Design review: a minibinder against Psychroflexus glyoxalase

A tyrosine on a helix of the target, a glyoxalase from Psychroflexus, sits amid a site that mixes aromatic and aliphatic side chains with mostly positive charges. The starting design is a helical minibinder of 65 residues. All structures and binding effects described here are computed, and none is measured in the laboratory.

Target sequence: MKTRDEDIISIRVEIPNAKVSSLTLSLESFQNSTLRPIAKFQNDILLSIFENYIIRYKNAFHKLGHEEKLKYIENTVKKDSKFKNLIRGIFMGHFTIEEYKFYIENASEINKRIINLTKERLQTEIHYFEKQSAQNSSELKTP

Starting design: QPPFTDEELAAYIAEVREMLARVSEEDDSEAAKRLRHLGIFLEVYEQSGNPAAIQDPIRNYYAAQ

Modelled complex:
């Protein structure tokens, strides 16, 4: 039976294994070897979380212009404490024990990287949320 | 519903800014969460200059009162 850490590693997107012990090299290596694979693996749930966030706040997001949508995403991810905590939990739940130990020692910097990766991913996938607008309009006609 | 006039928006925005200045960061009530979320839209409006960004968020906030 595989350990939890072995199972976690086996489900990530394949990226060259470049784990580094040095702090100066480790932050960039940690982002590339740990954070980016987790963000890619978790793509669909990150989109679904933001999709639900839009609905929770009455779909006002959909009435914004494109540049305003990008600003809204950035402001939400950087400033909504509950949203930030949820996102960080999604990443931390996919750390190996050794990755979590490294995270504790570097939490401020790694948290900033998690938030920026999430912001960039949601902004890049903005067309996903535009499909939500069309689908929500159709569903409102049904009930 | 007709959009708020510029003067009506200015009055609501002033009130929202005053409420945001008074709300504690540790207040986890639904009212505080709704107010802070309105603050996120207010920032979008301030960054874009587009009154349309804040029309529905203000209307939704005060309709729930």

Initially, binder helix 2 surrounds that tyrosine, Tyr72, with His37, Ile40, Phe41 and Val44, while helix 3 reaches target Lys58 and Lys63. Each mutant is made from and compared with the current lead, the best design so far.

1. V44F/A53L ranks far lower than the starting design. Binder Val44, on helix 2, fits against target Glu68, Lys71 and Tyr72, while Ala53, on helix 3, grazes target Leu64 and Glu68. The mutant cannot be placed reliably on the target. Crowding by the larger side chains is plausible, but neither mutation can be blamed alone.

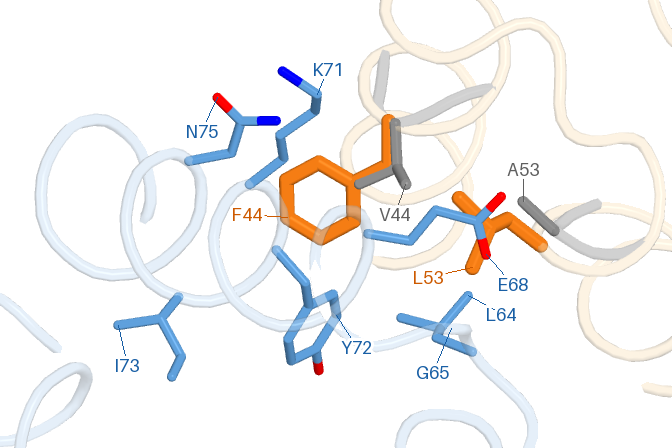
V44F/A53L, with old side chains in gray, new ones in orange and target residues, including Leu64, Glu68, Lys71 and Tyr72, in blue. Here and below, any dashes link polar atoms that lie close in one sampled model; only those that persist from model to model count as bonds in the text.

2. I40A/S48D is strongly disfavored by the calculation. On binder helix 2, Ile40 rests against target Tyr72 and Ser48 hydrogen-bonds to target Glu68. No dependable binding geometry emerges for the mutant. Alanine may leave the tyrosine poorly covered, and aspartate may repel the glutamate.

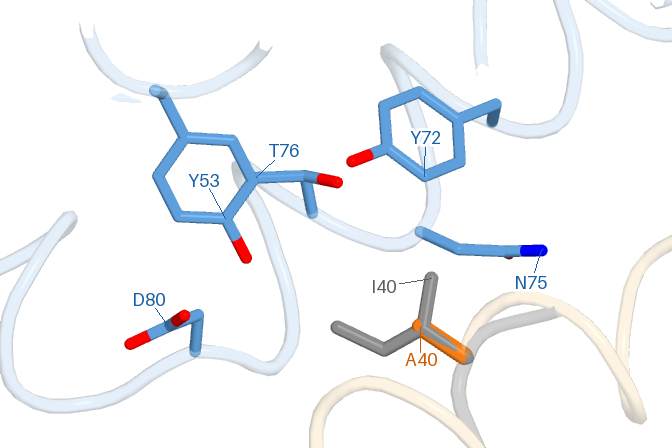
I40A beside target Tyr53, Tyr72, Asn75, Thr76 and Asp80.

3. N50Y gives a poorer predicted binder. Asn50, in the loop between binder helices 2 and 3, lies against target Glu68 and hydrogen-bonds to it. The mutant's placement is uncertain, but tyrosine may be too long to reproduce the bond made by a short amide.

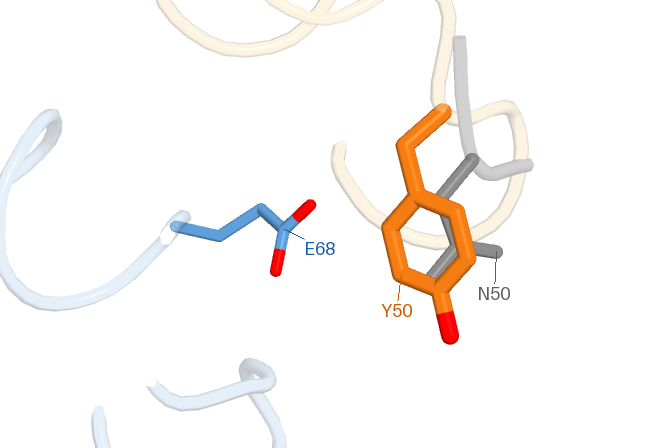
N50Y next to target Glu68.

4. E15D/H37N is predicted to stabilize the complex and becomes the current lead. Binder His37 lies among target Tyr53, Tyr57 and Tyr72, hydrogen-bonding to the last. Asn37 keeps that bond and the Tyr57 contact and adds a bond to Tyr53, while binder Phe41 gains contact with target Phe61. An amide both donates and accepts hydrogen bonds, which suits tyrosine hydroxyls. Position 15, on helix 1, has no lasting target contact, so H37N is the likelier cause, though it is not tested alone.

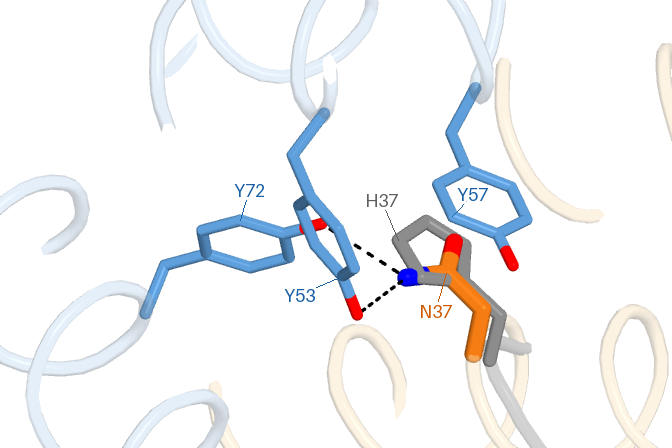
H37N among target Tyr53, Tyr57 and Tyr72.

5. N37S/I40V is far inferior by the score. In the current lead, Asn37 bonds to target Tyr53 and Tyr72, and Ile40 meets target Tyr72 and Asn75. Both replacements are shorter and may fail to reach these partners, although the mutant yields no trustworthy complex in which to check.

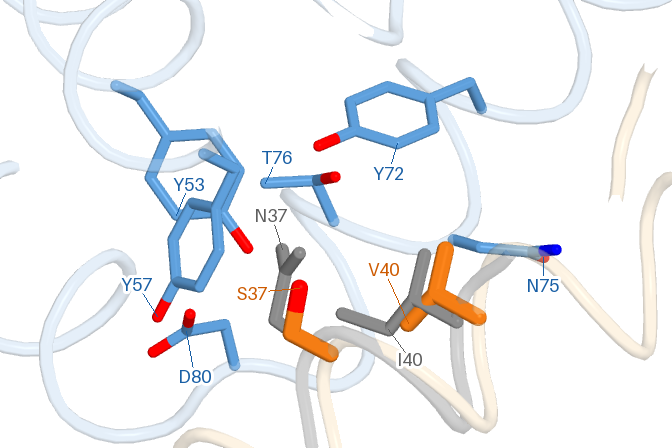
N37S/I40V with target Tyr53, Tyr57, Tyr72 and Asn75.

6. E18A/A53V ranks higher, and both mutations are carried forward. Where binder Ala53 only brushes target Leu64 and Glu68, valine packs against both, though binder Ser48 loses its hydrogen bond to Glu68. A modest gain in nonpolar bulk probably fills a gap. Position 18, on helix 1, makes no persistent target contact, but its contribution cannot be separated.

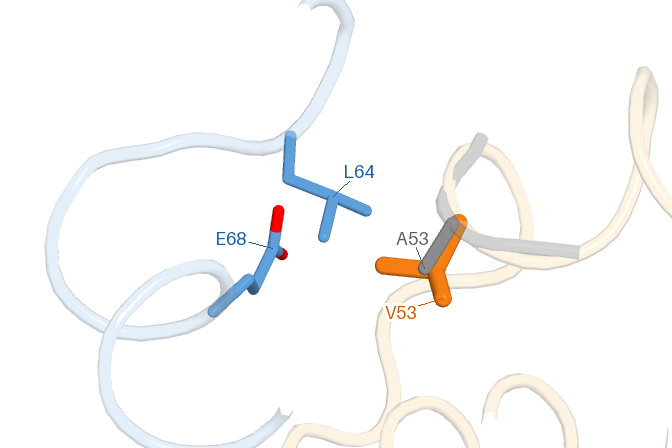
A53V beside target Leu64 and Glu68.

7. D28E/V53T is predicted to destabilize the complex greatly. Binder Asp28, in the loop before helix 2, forms a salt bridge with target Lys82, which the longer glutamate hardly contacts. Thr53 keeps target Leu64 but loses Glu68, and binder Gln47 stops packing against target Lys71. The loss may reflect a misplaced charge, a hydroxyl where a methyl fits better, or both.

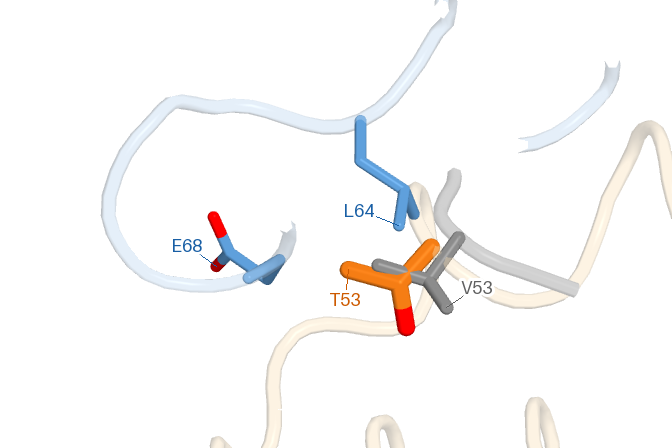
V53T beside target Leu64 and Glu68.

8. K33D is favored by the calculation and joins the current lead. Binder Lys33, on helix 2, lies near the like charge of target Lys82 in the starting design and by now only skims target Tyr57. Aspartate forms salt bridges with target Arg56 and Lys82, while binder Asp28 trades its own bridge to Lys82 for a backbone hydrogen bond. The gain belongs to this mutation, most likely because an acid complements the basic patch.

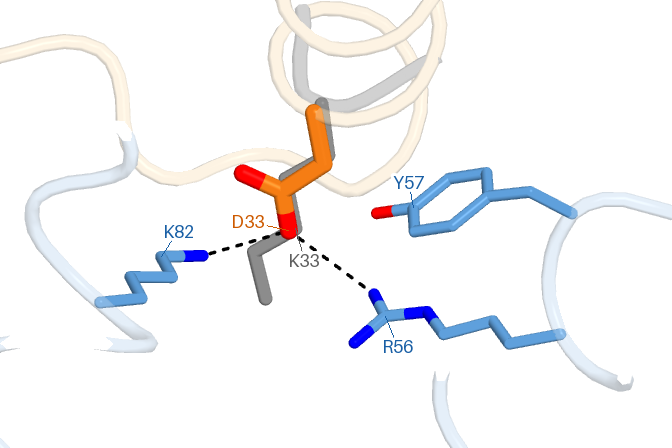
K33D with target Arg56, Tyr57 and Lys82.

9. N37A/E43L makes a much poorer predicted binder. Ala37 still touches target Tyr57 but cannot hydrogen-bond to Tyr53 or Tyr72. Leu43, on helix 2, preserves the glutamate's packing against target Asn75 and Lys79 but forfeits the salt bridge to that lysine. Helix 3 also loses packing with target Lys58, Ala60 and Lys63. Nonpolar contact apparently cannot replace these polar bonds taken together.

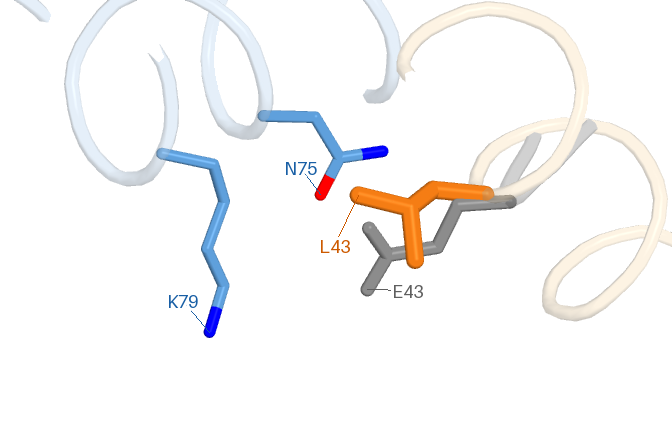
E43L next to target Asn75 and Lys79.

10. With D33N/E43W, the design ranks far lower. Neutral Asn33 gives up the bridges to target Arg56 and Lys82, and Trp43 lies against target Asn75 and Lys79 with no charge to pair. Binder Asp28 recovers its bridge to Lys82, evidently without making up the difference. Removing the acids is the probable cause, in unknown shares.

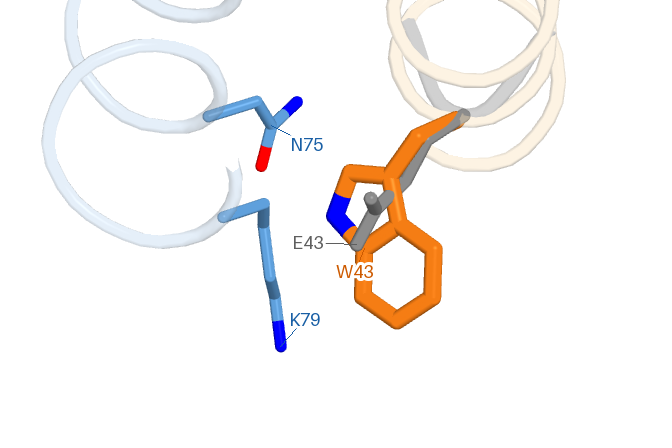
E43W next to target Asn75 and Lys79.

11. D33V/V44A is heavily disfavored, and the calculation finds no convincing arrangement for the complex. Valine cannot make the bridges from binder Asp33 to target Arg56 and Lys82, and alanine offers less surface than Val44 to target Glu68, Lys71 and Tyr72. Either loss could contribute.

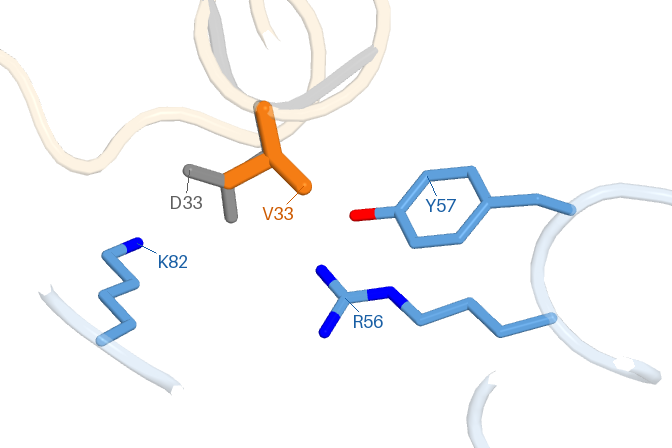
D33V with target Arg56, Tyr57 and Lys82.

12. N37K is predicted to destabilize the complex severely. Lysine lies along target Tyr53 and Tyr57 but lacks the asparagine's hydrogen bonds and brings a positive charge near target Arg56. Binder Asp33 also loses its bridge to target Lys82 and sits close to target Asp80. Lost bonds and charge repulsion probably act together.

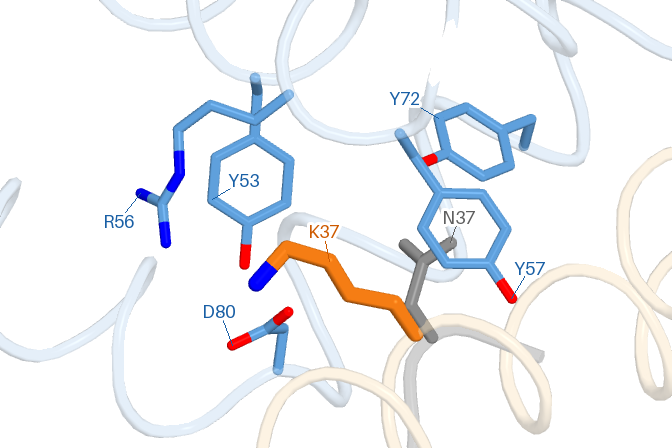
N37K among target Tyr53, Arg56, Tyr57, Tyr72 and Asp80.

13. N37H/F41V ranks about level with the current lead, which is retained. His37 contacts the target's tyrosine cluster and bonds to Tyr72, but not to Tyr53. Binder Phe41 spans target Ala60, Phe61, Leu64 and Tyr72, whereas valine reaches only Tyr72. Binder Ile40 exchanges Tyr72 for target Asp80, and binder Pro57 leaves target Ala60. The contacts do not explain why these losses cost so little.

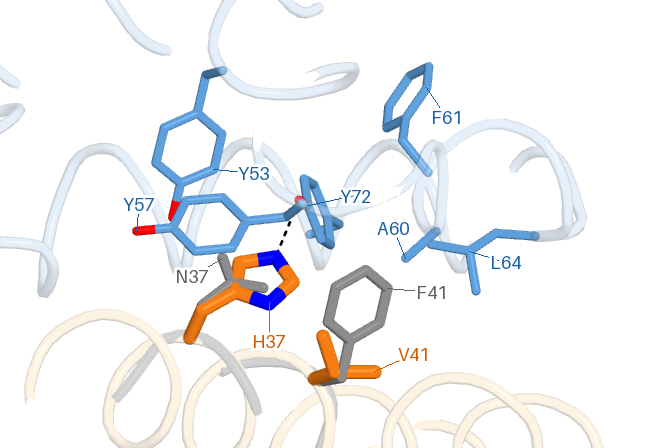
N37H/F41V with target Tyr53, Tyr57, Ala60, Phe61, Leu64 and Tyr72.

14. V44D is much inferior by the score. The binder's new aspartate loses valine's contacts with target Lys71 and Tyr72 and touches only Glu68, another acid. A carboxylate is probably costly here because it must shed water without gaining a salt bridge.

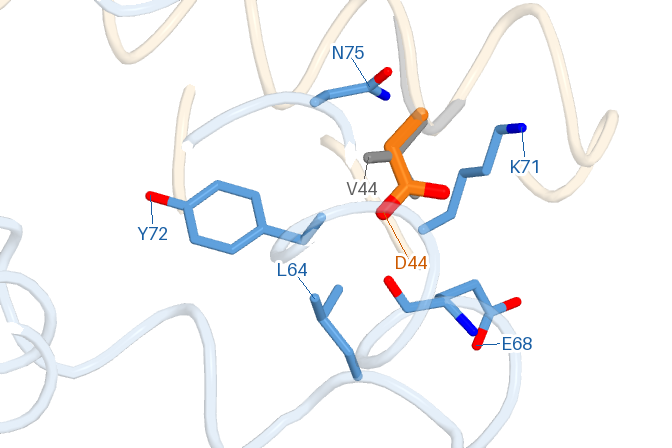
V44D near target Glu68, Lys71 and Tyr72.

15. F41M ranks lower. Methionine keeps target Tyr72 but loses Ala60, Phe61 and Leu64, and binder Asp56 and Pro57 stop packing against target Lys63 and Ala60, respectively. Valine loses the same direct contacts in mutant 13 without a net penalty, so the missing ring is an incomplete explanation. Methionine's flexibility, or the accompanying His37 in that mutant, may account for the difference.

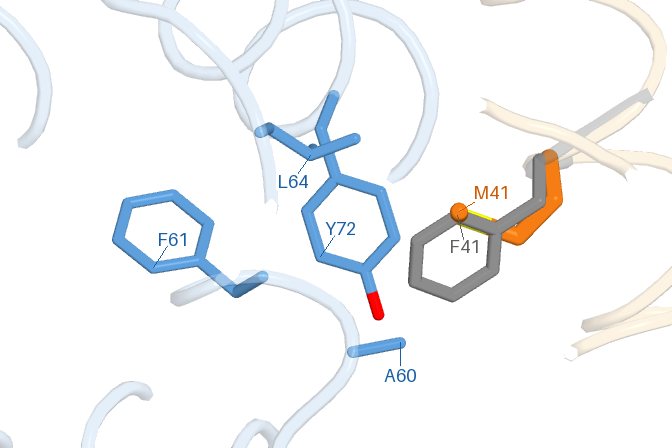
F41M among target Ala60, Phe61, Leu64 and Tyr72.

16. V44W is disfavored by the calculation. Tryptophan retains valine's partners and adds target Leu64, but its neighbors are disturbed. Binder Asn37 loses its bond to target Tyr72, Ile40 exchanges that ring for target Lys79 and Asp80, and Phe41 loses target Ala60. The bulky indole seems to shift helix 2 out of its preferred fit.

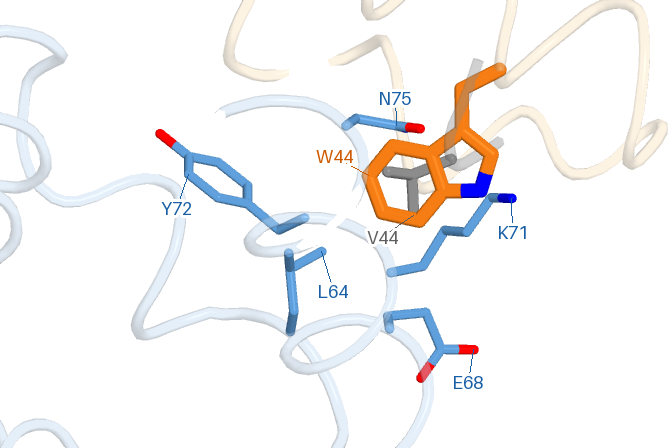
V44W near target Leu64, Glu68, Lys71 and Tyr72.

17. V44D/Q47S yields a far poorer predicted binder. Asp44 touches target Glu68 and Lys71 but misses Tyr72. Binder Gln47, on helix 2, hydrogen-bonds to target Asn75 and makes a backbone hydrogen bond with Lys71, whereas serine scarcely reaches the lysine. Since V44D alone carries a large penalty, the cost of Q47S is unresolved.

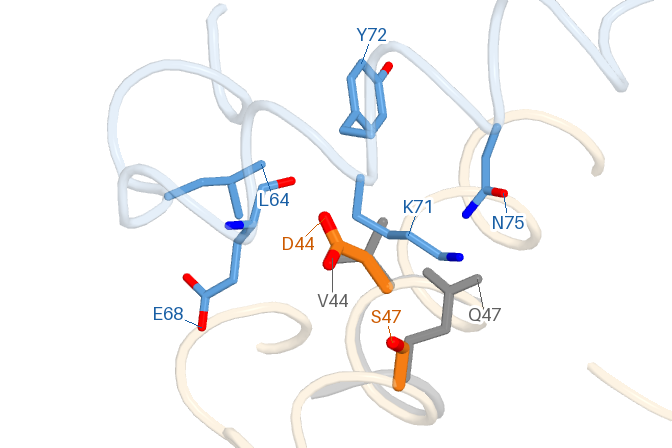
V44D/Q47S with target Glu68, Lys71, Tyr72 and Asn75.

18. Q1P/D33A ranks far lower, with no reliable placement on the target. Gln1, at the binder's N terminus, has no regular target partner, so losing the Asp33 bridges to target Arg56 and Lys82 is the likelier cause. An effect of the proline cannot be excluded.

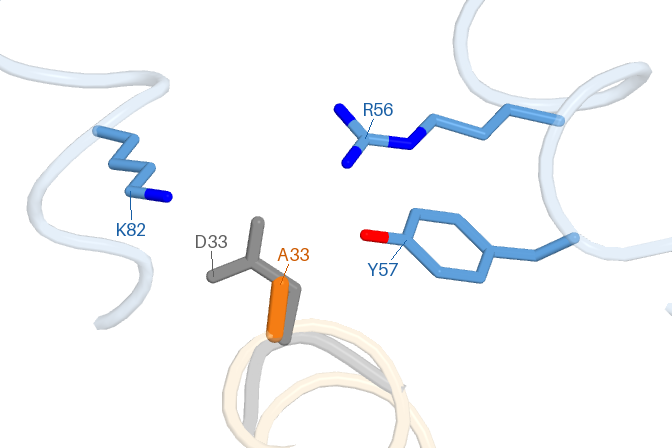
D33A with target Arg56, Tyr57 and Lys82.

The best design overall is mutant 8, which carries E15D/E18A/K33D/H37N/A53V. It ranks far higher than the starting design, and its interface is predicted with confidence.

Final design: QPPFTDEELAAYIADVRAMLARVSEEDDSEAADRLRNLGIFLEVYEQSGNPAVIQDPIRNYYAAQ

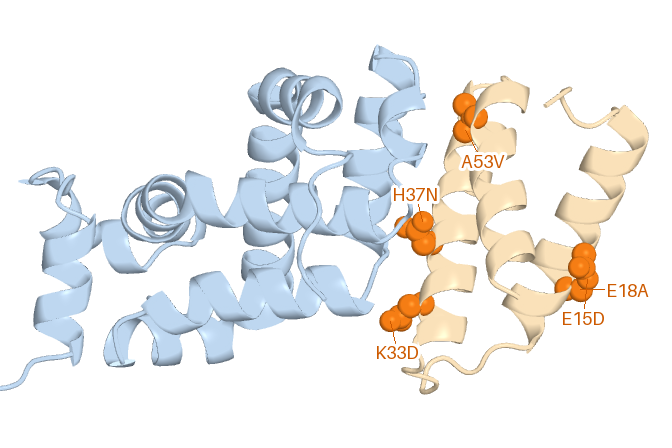
The whole final complex, with the target in pale blue, the binder in pale orange and side chains that differ from the start as orange spheres.

The predictions favor a helix that covers target Tyr72 with closely fitted nonpolar side chains: binder Ile40, Phe41 and Val44. Compact valine is preferred at 44 over both an acid and a bulky aromatic. Phenylalanine outranks methionine at 41, though valine is tolerated there alongside His37. On helix 3, valine at 53 appears to suit target Leu64 and Glu68.

Around this core, the calculation favors aspartate at binder position 33, facing target Arg56 and Lys82, and a neutral hydrogen-bonding residue at 37, with asparagine reaching both target Tyr53 and Tyr72. Binder Asp28, Glu43 and Gln47 seem worth keeping for their bonds to target Lys82, Lys79 and Asn75, respectively, although they, like Ile40, are changed only in pairs. The predictions argue against lysine near the basic patch, removal of the salt-bridging acids, tyrosine at loop position 50, and extra bulk that disturbs the fit around target Tyr72.